User: The site on this target, a DUF302 domain-containing protein from Sulfolobaceae, includes a phenylalanine at the very tip of the chain. How does the antibody Fv meet it?

Target: MKEIVIKTELPYNYKKLKGFFISPGVLRLFYDAKSIEVAGNLSYIINNKYNAIVYFSMSDIVWEIYSKNNKLKNKISIWLYPIINDNTGLHLKFETSRILPLKRTLESEVKAEVELLKSLLDALRRF

Starting Fv: VH: EVHLVESGGGLVQPGRSLRLSCAASGFTLEFSAMHWVRQAPGKGLEWVSDINIFGDNTGYADSVKGRFTVSRDNAKNSLYLQMNSLRGEDTAIYYCAKLEFFLRGGVYFYMDVWGQGTTVTVSS VL: DIQMTQSPILLSASVGDRVTITCRASQSIGFNLNWYQQRTNGSPRLLIYAADNLQSGVPSRFSGSGSGTDFTLTINSLQPDDEADYYCQQFNYSGPATFGAGTRLEIK

In silico complex, binder last:
């Protein structure tokens, strides 16, 4: 599987962010999710098509997205850790089984999604 | 499965206080932005107050600022509106609503789940 | 503040008709416009978000269009259950949400 690793800092407290990253709101960031249905505890159906599950692995929050053929499409590993000034370090590992796009293009897309994440958190802070 | 249920409405005299509650089920209030919207008899919808996903930023309409306070209790999964110094113009059905978002080149917000409402009547 | 002007205030139509309700913002709001339905003695219900996205569970006879300042809600093949008040709402996150005054749709 292709792998992209992003390391960045978020100007938010670690405890406040943890709940967001285990919530299905994260799926809207990685997919153009028009529908998210609860399929079970920490289990979801996206757009009547993909199955997503979330779990903890050591300190990581892990999302796995499966095709309707039960094949792993994406795996997103999220490690949050406290840093100075009550901020949070983010280590995000994005894995995909997709052959395309090329790794450089995929890396640019994931970086853009992380910047959109920062904008989303800033907007959600105000409301 | 996602539900909001308001309570605490009633008939009160002007100048008195009332506390509204909004109980949430099917989702966690702690990481949700929540809004209070009211509707006076025969009138349209008016935004009243909000609390952000972190619970550290609140907003109020000018007509209620200084008199109303929004809060939440994460342990009870409940949202509150404390209404002090009530006036006749505060007479309305009060709804709580859950904020949701949509991402496509930007962030778009909407109120996807509403409670049934609770009626507040301020009259002598 | 962004003012939302909704028209018509009252609309009377028959089952099967195609009806339109318009909403105008006092300044450009991009696609930051939502539509809600409220039946008699009911709570508001989301129909359309971000101008033209149909909420899950809303019948496909409802549609939204527009951007900037001019927006339209369309109901194709009007049904008896569509008798309600309809509200537009701007919700850009730079200020408080603002609702239109509403349109009452009566079925005759």
């Amino acid at each position: 599987m292709k792998e992209i690793v992003i390391k960045t800092e978020l100007p938010y407290n670690y405890k406040k962010l943890k709940g967001f990253f285990i919530s299905p709101g994260v799926l809207r960031l990685f997919y153009d999710a028009k529908s998210i249905e609860v399929a079970g505890n920490l289990s979801y159906i996206i757009n009547n098509k993909y199955n997503a599950i979330v779990y903890f692995s050591m300190s990581d929050i892990v999302w796995e997205i499966y095709s309707k053929n039960n094949k792993l499409k994406n795996k997103i590993s999220i490690w949050l850790y406290p840093i100075i000034n009550d901020n949070t370090g983010l280590h995000l590992k994005f894995e995909t089984s997709r052959i395309l796009p090329l790794k450089r293009t995929l890396e640019s897309e994931v970086k853009a999604e992380v910047e959109l994440l920062k904008s989303l958190l800033d907007a959600l802070r105000r409301f | 499965e996602v539900h909001l249920v308001e309570s605490g409405g009633g008939l009160v005299q002007p100048g008195r206080s009332l506390r509204l509650s909004c109980a949430a089920s099917g989702f966690t209030l702690e990481f949700s932005a929540m809004h209070w919207v009211r509707q006076a008899p025969g009138k349209g919808l008016e935004w009243v107050s909000d609390i952000n996903i972190f619970g550290d930023n609140t907003g109020y309409a000018d007509s209620v600022k200084g008199r109303f306070t929004v809060s939440r209790d994460n342990a009870k999964n409940s949202l509150y509106l404390q209404m002090n110094s009530l006036r006749g113009e505060d007479t309305a059905i009060y709804y709580c609503a859950k904020l949701e978002f949509f991402l496509r080149g930007g962030v778009y917000f909407y109120m996807d789940v509403w409670g049934q409402g609770t009626t507040v009547t301020v009259s002598s | 503040d962004i003012q939302m002007t909704q028209s018509p205030i009252l609309l009377s139509a028959s089952v099967g008709d195609r009806v339109t309700i318009t909403c105008r913002a006092s300044q450009s709001i991009g696609f930051n416009l939502n539509w809600y339905q409220q039946r008699t003695n009911g709570s508001p219900r989301l129909l359309i978000y971000a101008a033209d996205n149909l909420q899950s569970g809303v019948p496909s006879r409802f549609s939204g269009s527009g951007s900037g300042t001019d927006f339209t809600l369309t109901i194709n093949s009007l049904q008896p259950d569509d008798e309600a008040d309809y509200y537009c709402q701007q919700f850009n996150y730079s200020g408080p949400a603002t609702f239109g005054a509403g349109t009452r749709l009566e079925i005759k």

Reply: Both chains surround that residue, Phe127, while heavy-chain loops also cover the neighboring helices. All structures and binding effects here are computed, not measured, and may be mistaken. Numbering is sequential along each chain, and residues without a chain label are the target's.

User: Heavy-chain Phe54 lies against Tyr12, Lys16 and Arg125, and light-chain Gly95 grazes Phe127. Are heavy-chain F54W and light-chain G95Q together an improvement or a regression?

Reply: A predicted improvement, so this becomes the working design. The tryptophan hydrogen-bonds to the Lys16 backbone, while the glutamine stays peripheral. That bond may help, though neither substitution is tested alone.

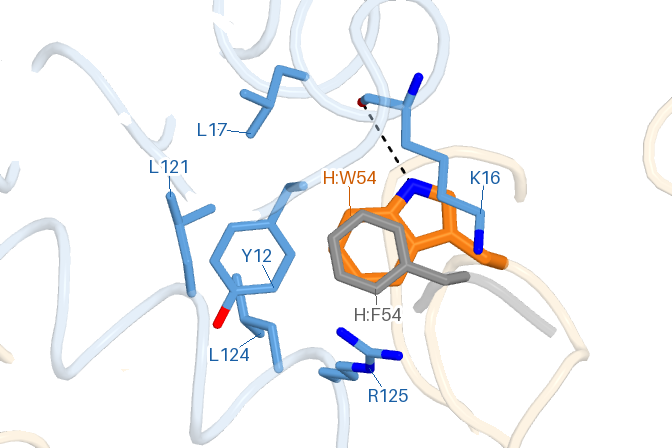
Heavy-chain F54W near Tyr12, Lys16 and Arg125, with the old side chain gray, the new one orange and target residues blue. Only one of the repeated predictions is pictured each time, with dashes for its possible hydrogen bonds; the discussion ignores those that don't recur across predictions.

User: Heavy-chain Phe101 contacts Gly25, Arg28 and Leu120; light-chain Tyr93 contacts Ala123 and Phe127. Is heavy-chain F101Y with light-chain Y93W beneficial, detrimental or neutral?

Reply: Beneficial in the prediction, and both carry forward. The tyrosine covers Arg28, Leu120 and Leu124, and the tryptophan makes a backbone hydrogen bond with Arg126. Either could contribute.

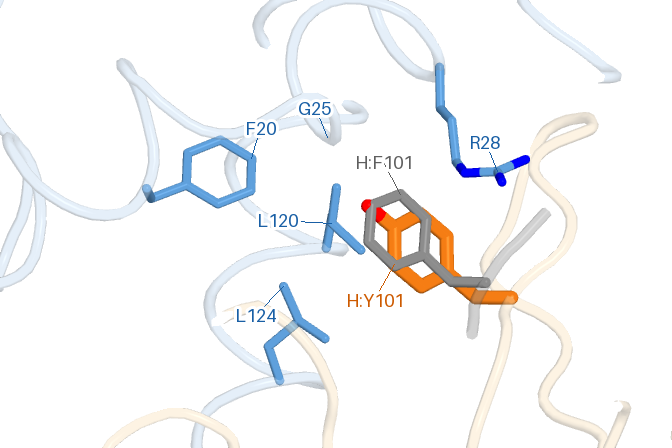
Heavy-chain F101Y near Arg28, Leu120 and Leu124.

User: Heavy-chain Tyr101 holds that patch, and heavy-chain Val107 touches Leu120 and Ala123. Do Y101F and V107K cost affinity?

Reply: Yes, predicted affinity falls, so the working design stands. The phenylalanine keeps the ring's contacts. The lysine hydrogen-bonds to Ser119 but leaves Leu120, perhaps a poor trade for nonpolar contact.

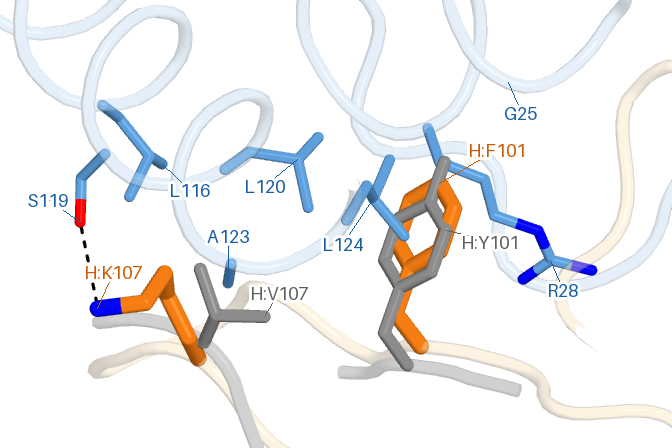
Heavy-chain Y101F and V107K near Arg28, Ser119, Leu120 and Ala123.

User: Heavy-chain Asn52 bonds to the Arg125 backbone and touches Phe127, which light-chain Gln95 skims. How does heavy-chain N52Y with light-chain Q95R compare?

Reply: It is a predicted regression. The tyrosine bonds to Arg126 but gives up both the backbone bond and Phe127. The arginine puts positive charge beside Arg126, so both substitutions are suspects.

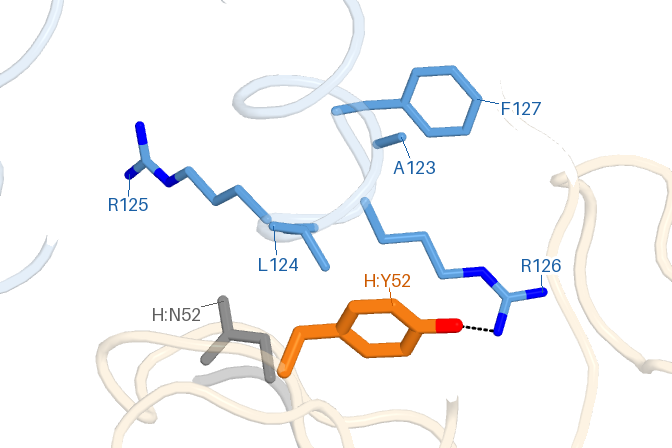
Heavy-chain N52Y near Arg125, Arg126 and Phe127.

User: Heavy-chain Ser32 has no lasting target contact. Which label fits S32Y?

Reply: Beneficial, as modelled, and it joins the working design. The tyrosine only brushes Pro24, while heavy-chain Trp54 gains Leu121. The effect may be indirect, since the ring's own contact explains little.

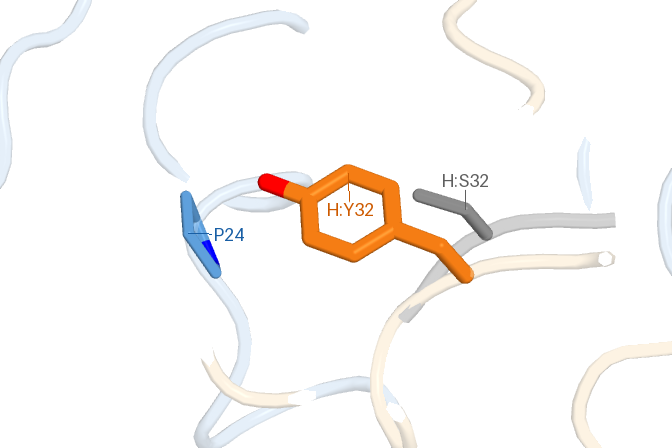
Heavy-chain S32Y near Pro24.

User: Heavy-chain Phe31 rests on Ile22, Ser23 and Pro24. Does F31N lose affinity?

Reply: Yes, predicted affinity drops sharply. The asparagine just reaches Ser23, and heavy-chain Trp54 loses its Lys16 bond and Leu121 contact. A broad nonpolar side chain here probably steadies the adjacent loop too.

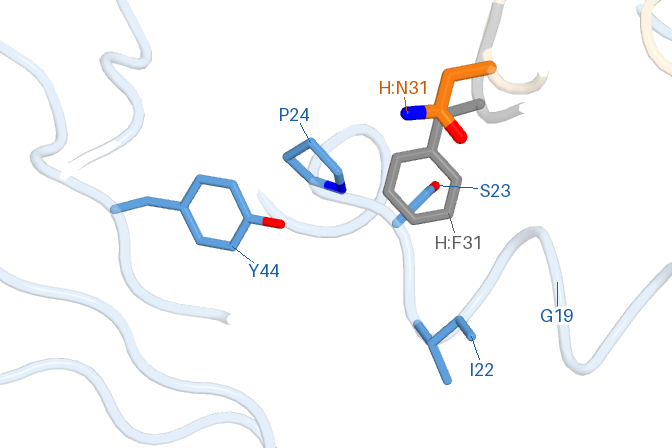
Heavy-chain F31N near Ile22, Ser23 and Pro24.

User: Heavy-chain Asp56 forms a salt bridge with Lys16, and heavy-chain Leu103 nestles among Arg28, Leu29, Leu116 and Leu120. Are D56N and L103K a step forward or back?

Reply: A large predicted step back, with no reliable placement of the antibody. Removing a charge pair and putting lysine among leucines could each be responsible.

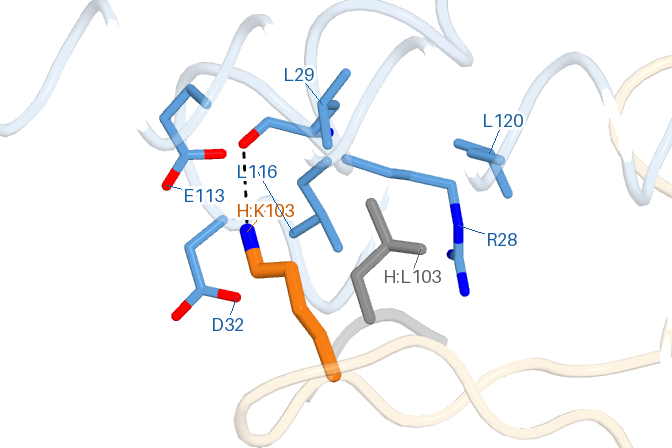
Heavy-chain L103K near Arg28, Leu29, Leu116 and Leu120.

User: Heavy-chain Ile51 lightly touches Phe127, while heavy-chain Tyr101 spans Arg28, Leu120 and Leu124. How would you label I51W with Y101E?

Reply: Detrimental, by prediction. The tryptophan remains marginal, and the glutamate keeps only Arg28. Uncovering the leucines may be the cost.

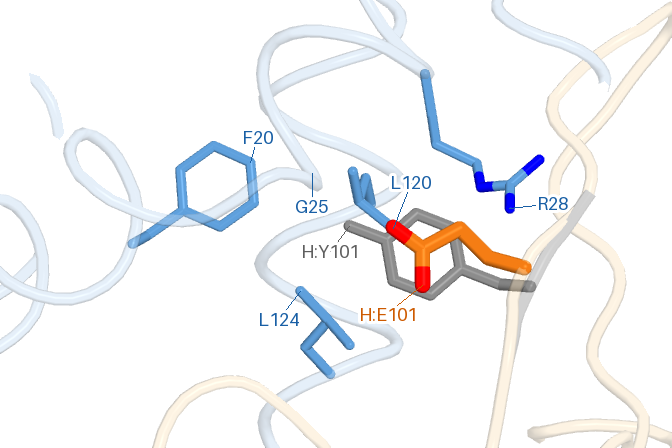
Heavy-chain Y101E near Arg28, Leu120 and Leu124.

User: Heavy-chain Leu103 sits in the leucine cluster, with heavy-chain Val107 on Leu120 and Ala123. Does affinity suffer with L103Y and V107L?

Reply: Yes, it is predicted to fall steeply, and the complex has no dependable arrangement. Both side chains grow, so crowding around Leu120 is plausible.

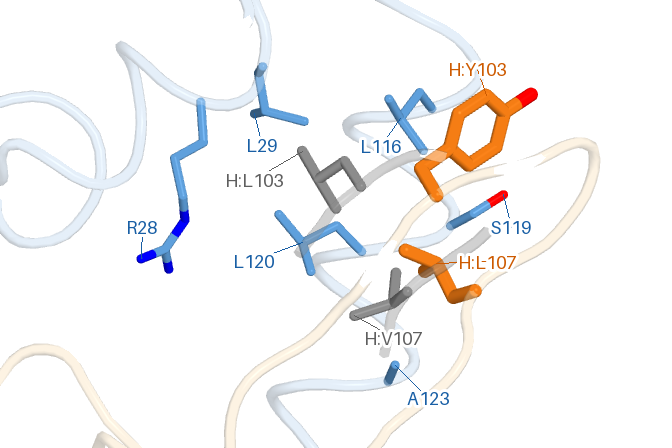
Heavy-chain L103Y and V107L near Leu29, Leu116, Leu120 and Ala123.

User: Heavy-chain Gly26 skims Val38, and heavy-chain Asp56 pairs with Lys16. Is the G26Q and D56Q mutant an improvement or a regression?

Reply: A computed regression. Heavy-chain Gln26 stays at the margin, while heavy-chain Gln56 hydrogen-bonds to Lys16. A neutral bond may not make up for the charge pair.

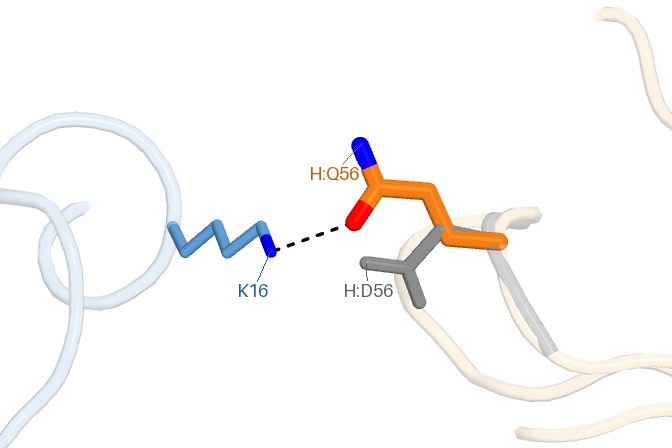
Heavy-chain D56Q near Lys16.

User: Heavy-chain Tyr101 covers Arg28, Leu120 and Leu124, and heavy-chain Phe109 covers Ala123, Leu124 and Phe127. What is the verdict on Y101D with F109V?

Reply: Strongly detrimental in the prediction, which yields no trustworthy binding geometry. Losing both rings probably strips cover from the helix around Leu124.

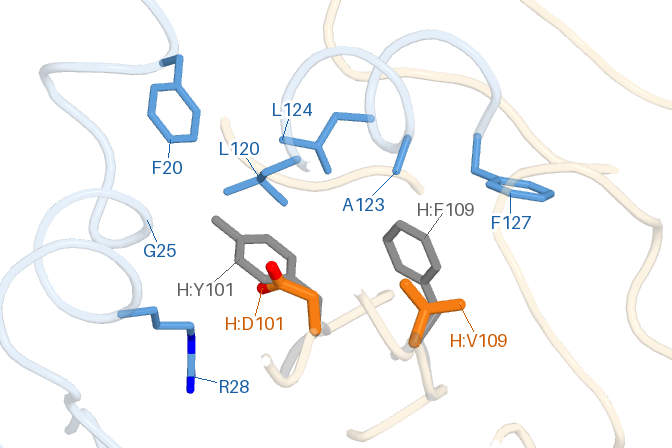
Heavy-chain Y101D and F109V, overlaid on the working design's pose, near Arg28, Leu120, Leu124 and Phe127.

User: Light-chain Trp93 now touches Ala123, Arg126 and Phe127, and heavy-chain Tyr101 is on its usual patch. Do we lose affinity with heavy-chain Y101F and light-chain W93Y?

Reply: No, predicted affinity is about level, and the working design stays. The phenylalanine adds Gly25, while the tyrosine drops Arg126. This undoes an earlier favorable pair, so that gain looks uncertain or dependent on context.

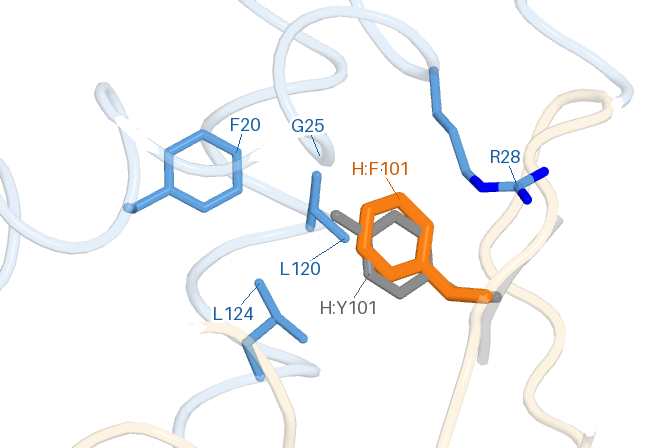
Heavy-chain Y101F near Gly25, Arg28, Leu120 and Leu124.

User: Heavy-chain Phe109 bridges Ala123, Leu124 and Phe127. Is F109L alone better or worse?

Reply: Worse, as computed. Leucine retains only Phe127, suggesting that the ring's reach matters as well as its hydrophobicity.

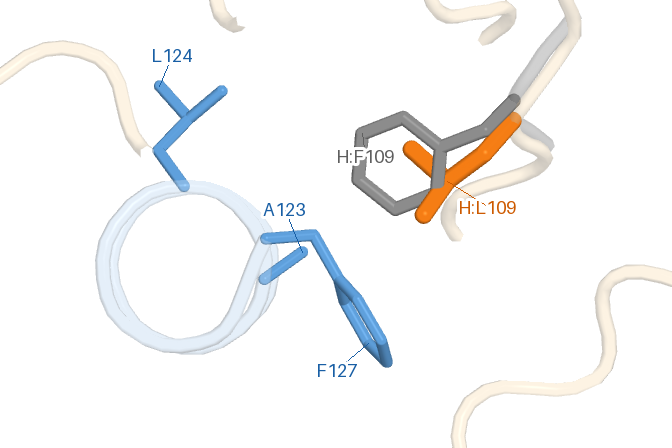
Heavy-chain F109L near Ala123, Leu124 and Phe127.

User: Heavy-chain Tyr32 brushes Pro24, and heavy-chain Ile53 leans on Leu124. Are Y32V and I53T beneficial, detrimental or neutral?

Reply: Markedly detrimental, the prediction says. The threonine keeps Leu124 and bonds to the Phe127 backbone, but the valine makes no stable contact and heavy-chain Phe31 slips off Ile22 and Pro24. That slip may matter, though either substitution could cause it.

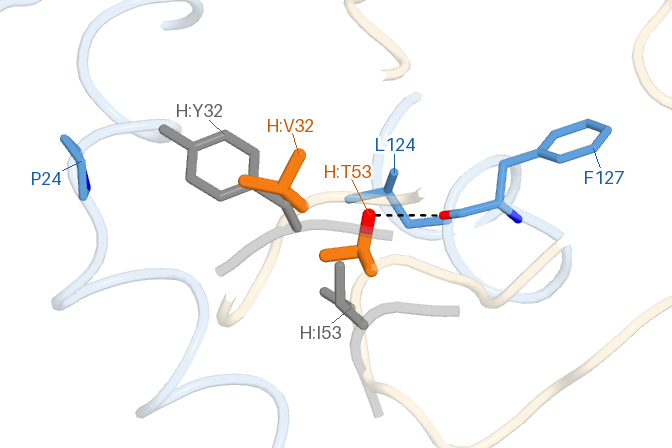
Heavy-chain Y32V and I53T near Pro24, Leu124 and Phe127.

User: Heavy-chain Leu99 grazes Phe127. Does L99I cost affinity?

Reply: No, affinity is predicted to hold, and the working design is unchanged. Isoleucine loses that faint contact, which probably contributes little.

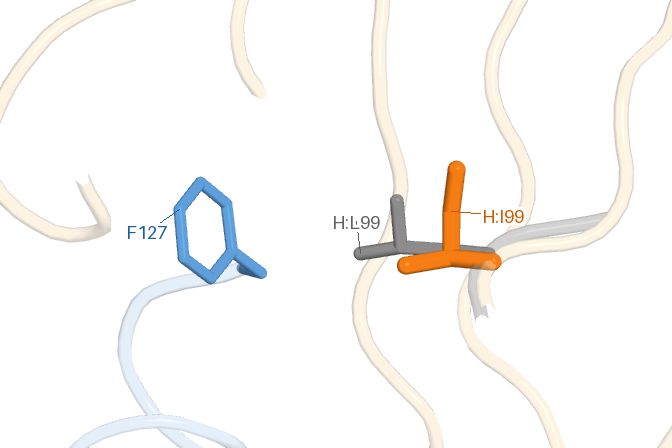
Heavy-chain L99I near Phe127.

User: Heavy-chain Asn52 holds Arg125 and Phe127, while light-chain Ser94 skirts Arg126 and Phe127. Is heavy-chain N52Y with light-chain S94F an advance or a setback?

Reply: A large predicted setback. The antibody shifts, the phenylalanine finds no steady partner, and the tyrosine again lacks the Arg125 backbone bond. Tyrosine may be too bulky here, although it is never tested alone.

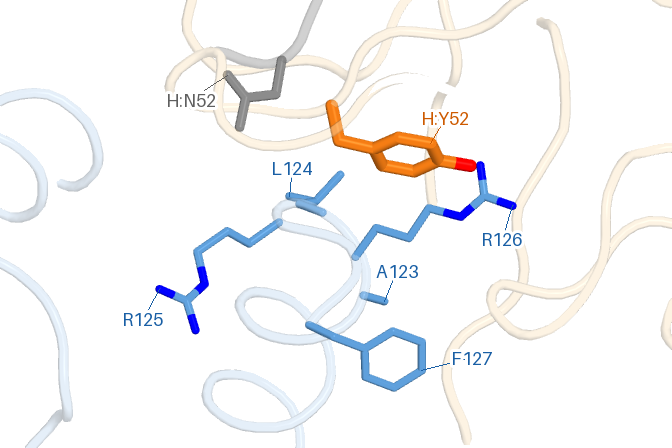
Heavy-chain N52Y near Leu124, Arg125, Arg126 and Phe127.

User: Heavy-chain Asp56 has its salt bridge to Lys16. Which label suits D56T?

Reply: Detrimental, as modelled. Threonine hardly reaches Lys16. This lone substitution, consistent with the asparagine and glutamine mutants, suggests the negative charge matters.

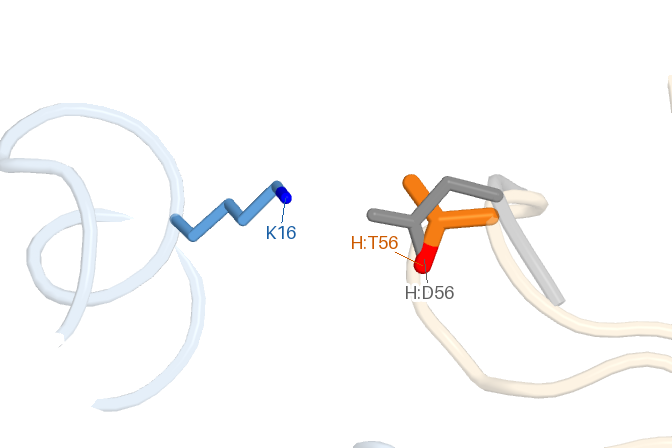
Heavy-chain D56T near Lys16.

User: Which design is best overall?

Reply: The working design with heavy-chain S32Y, F54W and F101Y and light-chain Y93W and G95Q. It is predicted to bind far better than the start, with a confidently modelled interface.

Final Fv: VH: EVHLVESGGGLVQPGRSLRLSCAASGFTLEFYAMHWVRQAPGKGLEWVSDINIWGDNTGYADSVKGRFTVSRDNAKNSLYLQMNSLRGEDTAIYYCAKLEYFLRGGVYFYMDVWGQGTTVTVSS VL: DIQMTQSPILLSASVGDRVTITCRASQSIGFNLNWYQQRTNGSPRLLIYAADNLQSGVPSRFSGSGSGTDFTLTINSLQPDDEADYYCQQFNWSQPATFGAGTRLEIK

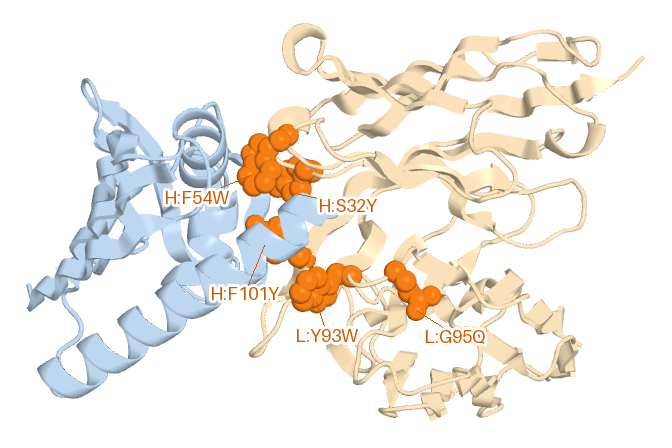
The whole final complex, target pale blue and binder pale orange, with side chains that differ from the start as orange spheres.

User: What does this target want from a binder?

Reply: The predictions favor nonpolar cover on the last helix and Phe127: heavy-chain Phe109, an aromatic ring at heavy-chain 101, compact heavy-chain Leu103 and Val107, and light-chain rings at 91 and 93. Around Pro24 they favor heavy-chain Phe31 with Tyr32 beside it, and near Lys16, heavy-chain Trp54.

The favored polar anchors are heavy-chain Asp56 against Lys16 and Asn52 on the Arg125 backbone. Heavy-chain Glu100 also pairs with Arg28, though it is never varied.

The clearest things to avoid are shrinking heavy-chain Phe31 or Phe109 and neutralizing heavy-chain Asp56. Paired substitutions also caution against charges on the leucine patch, extra bulk at heavy-chain 52, 103 or 107, and positive charge beside Arg126.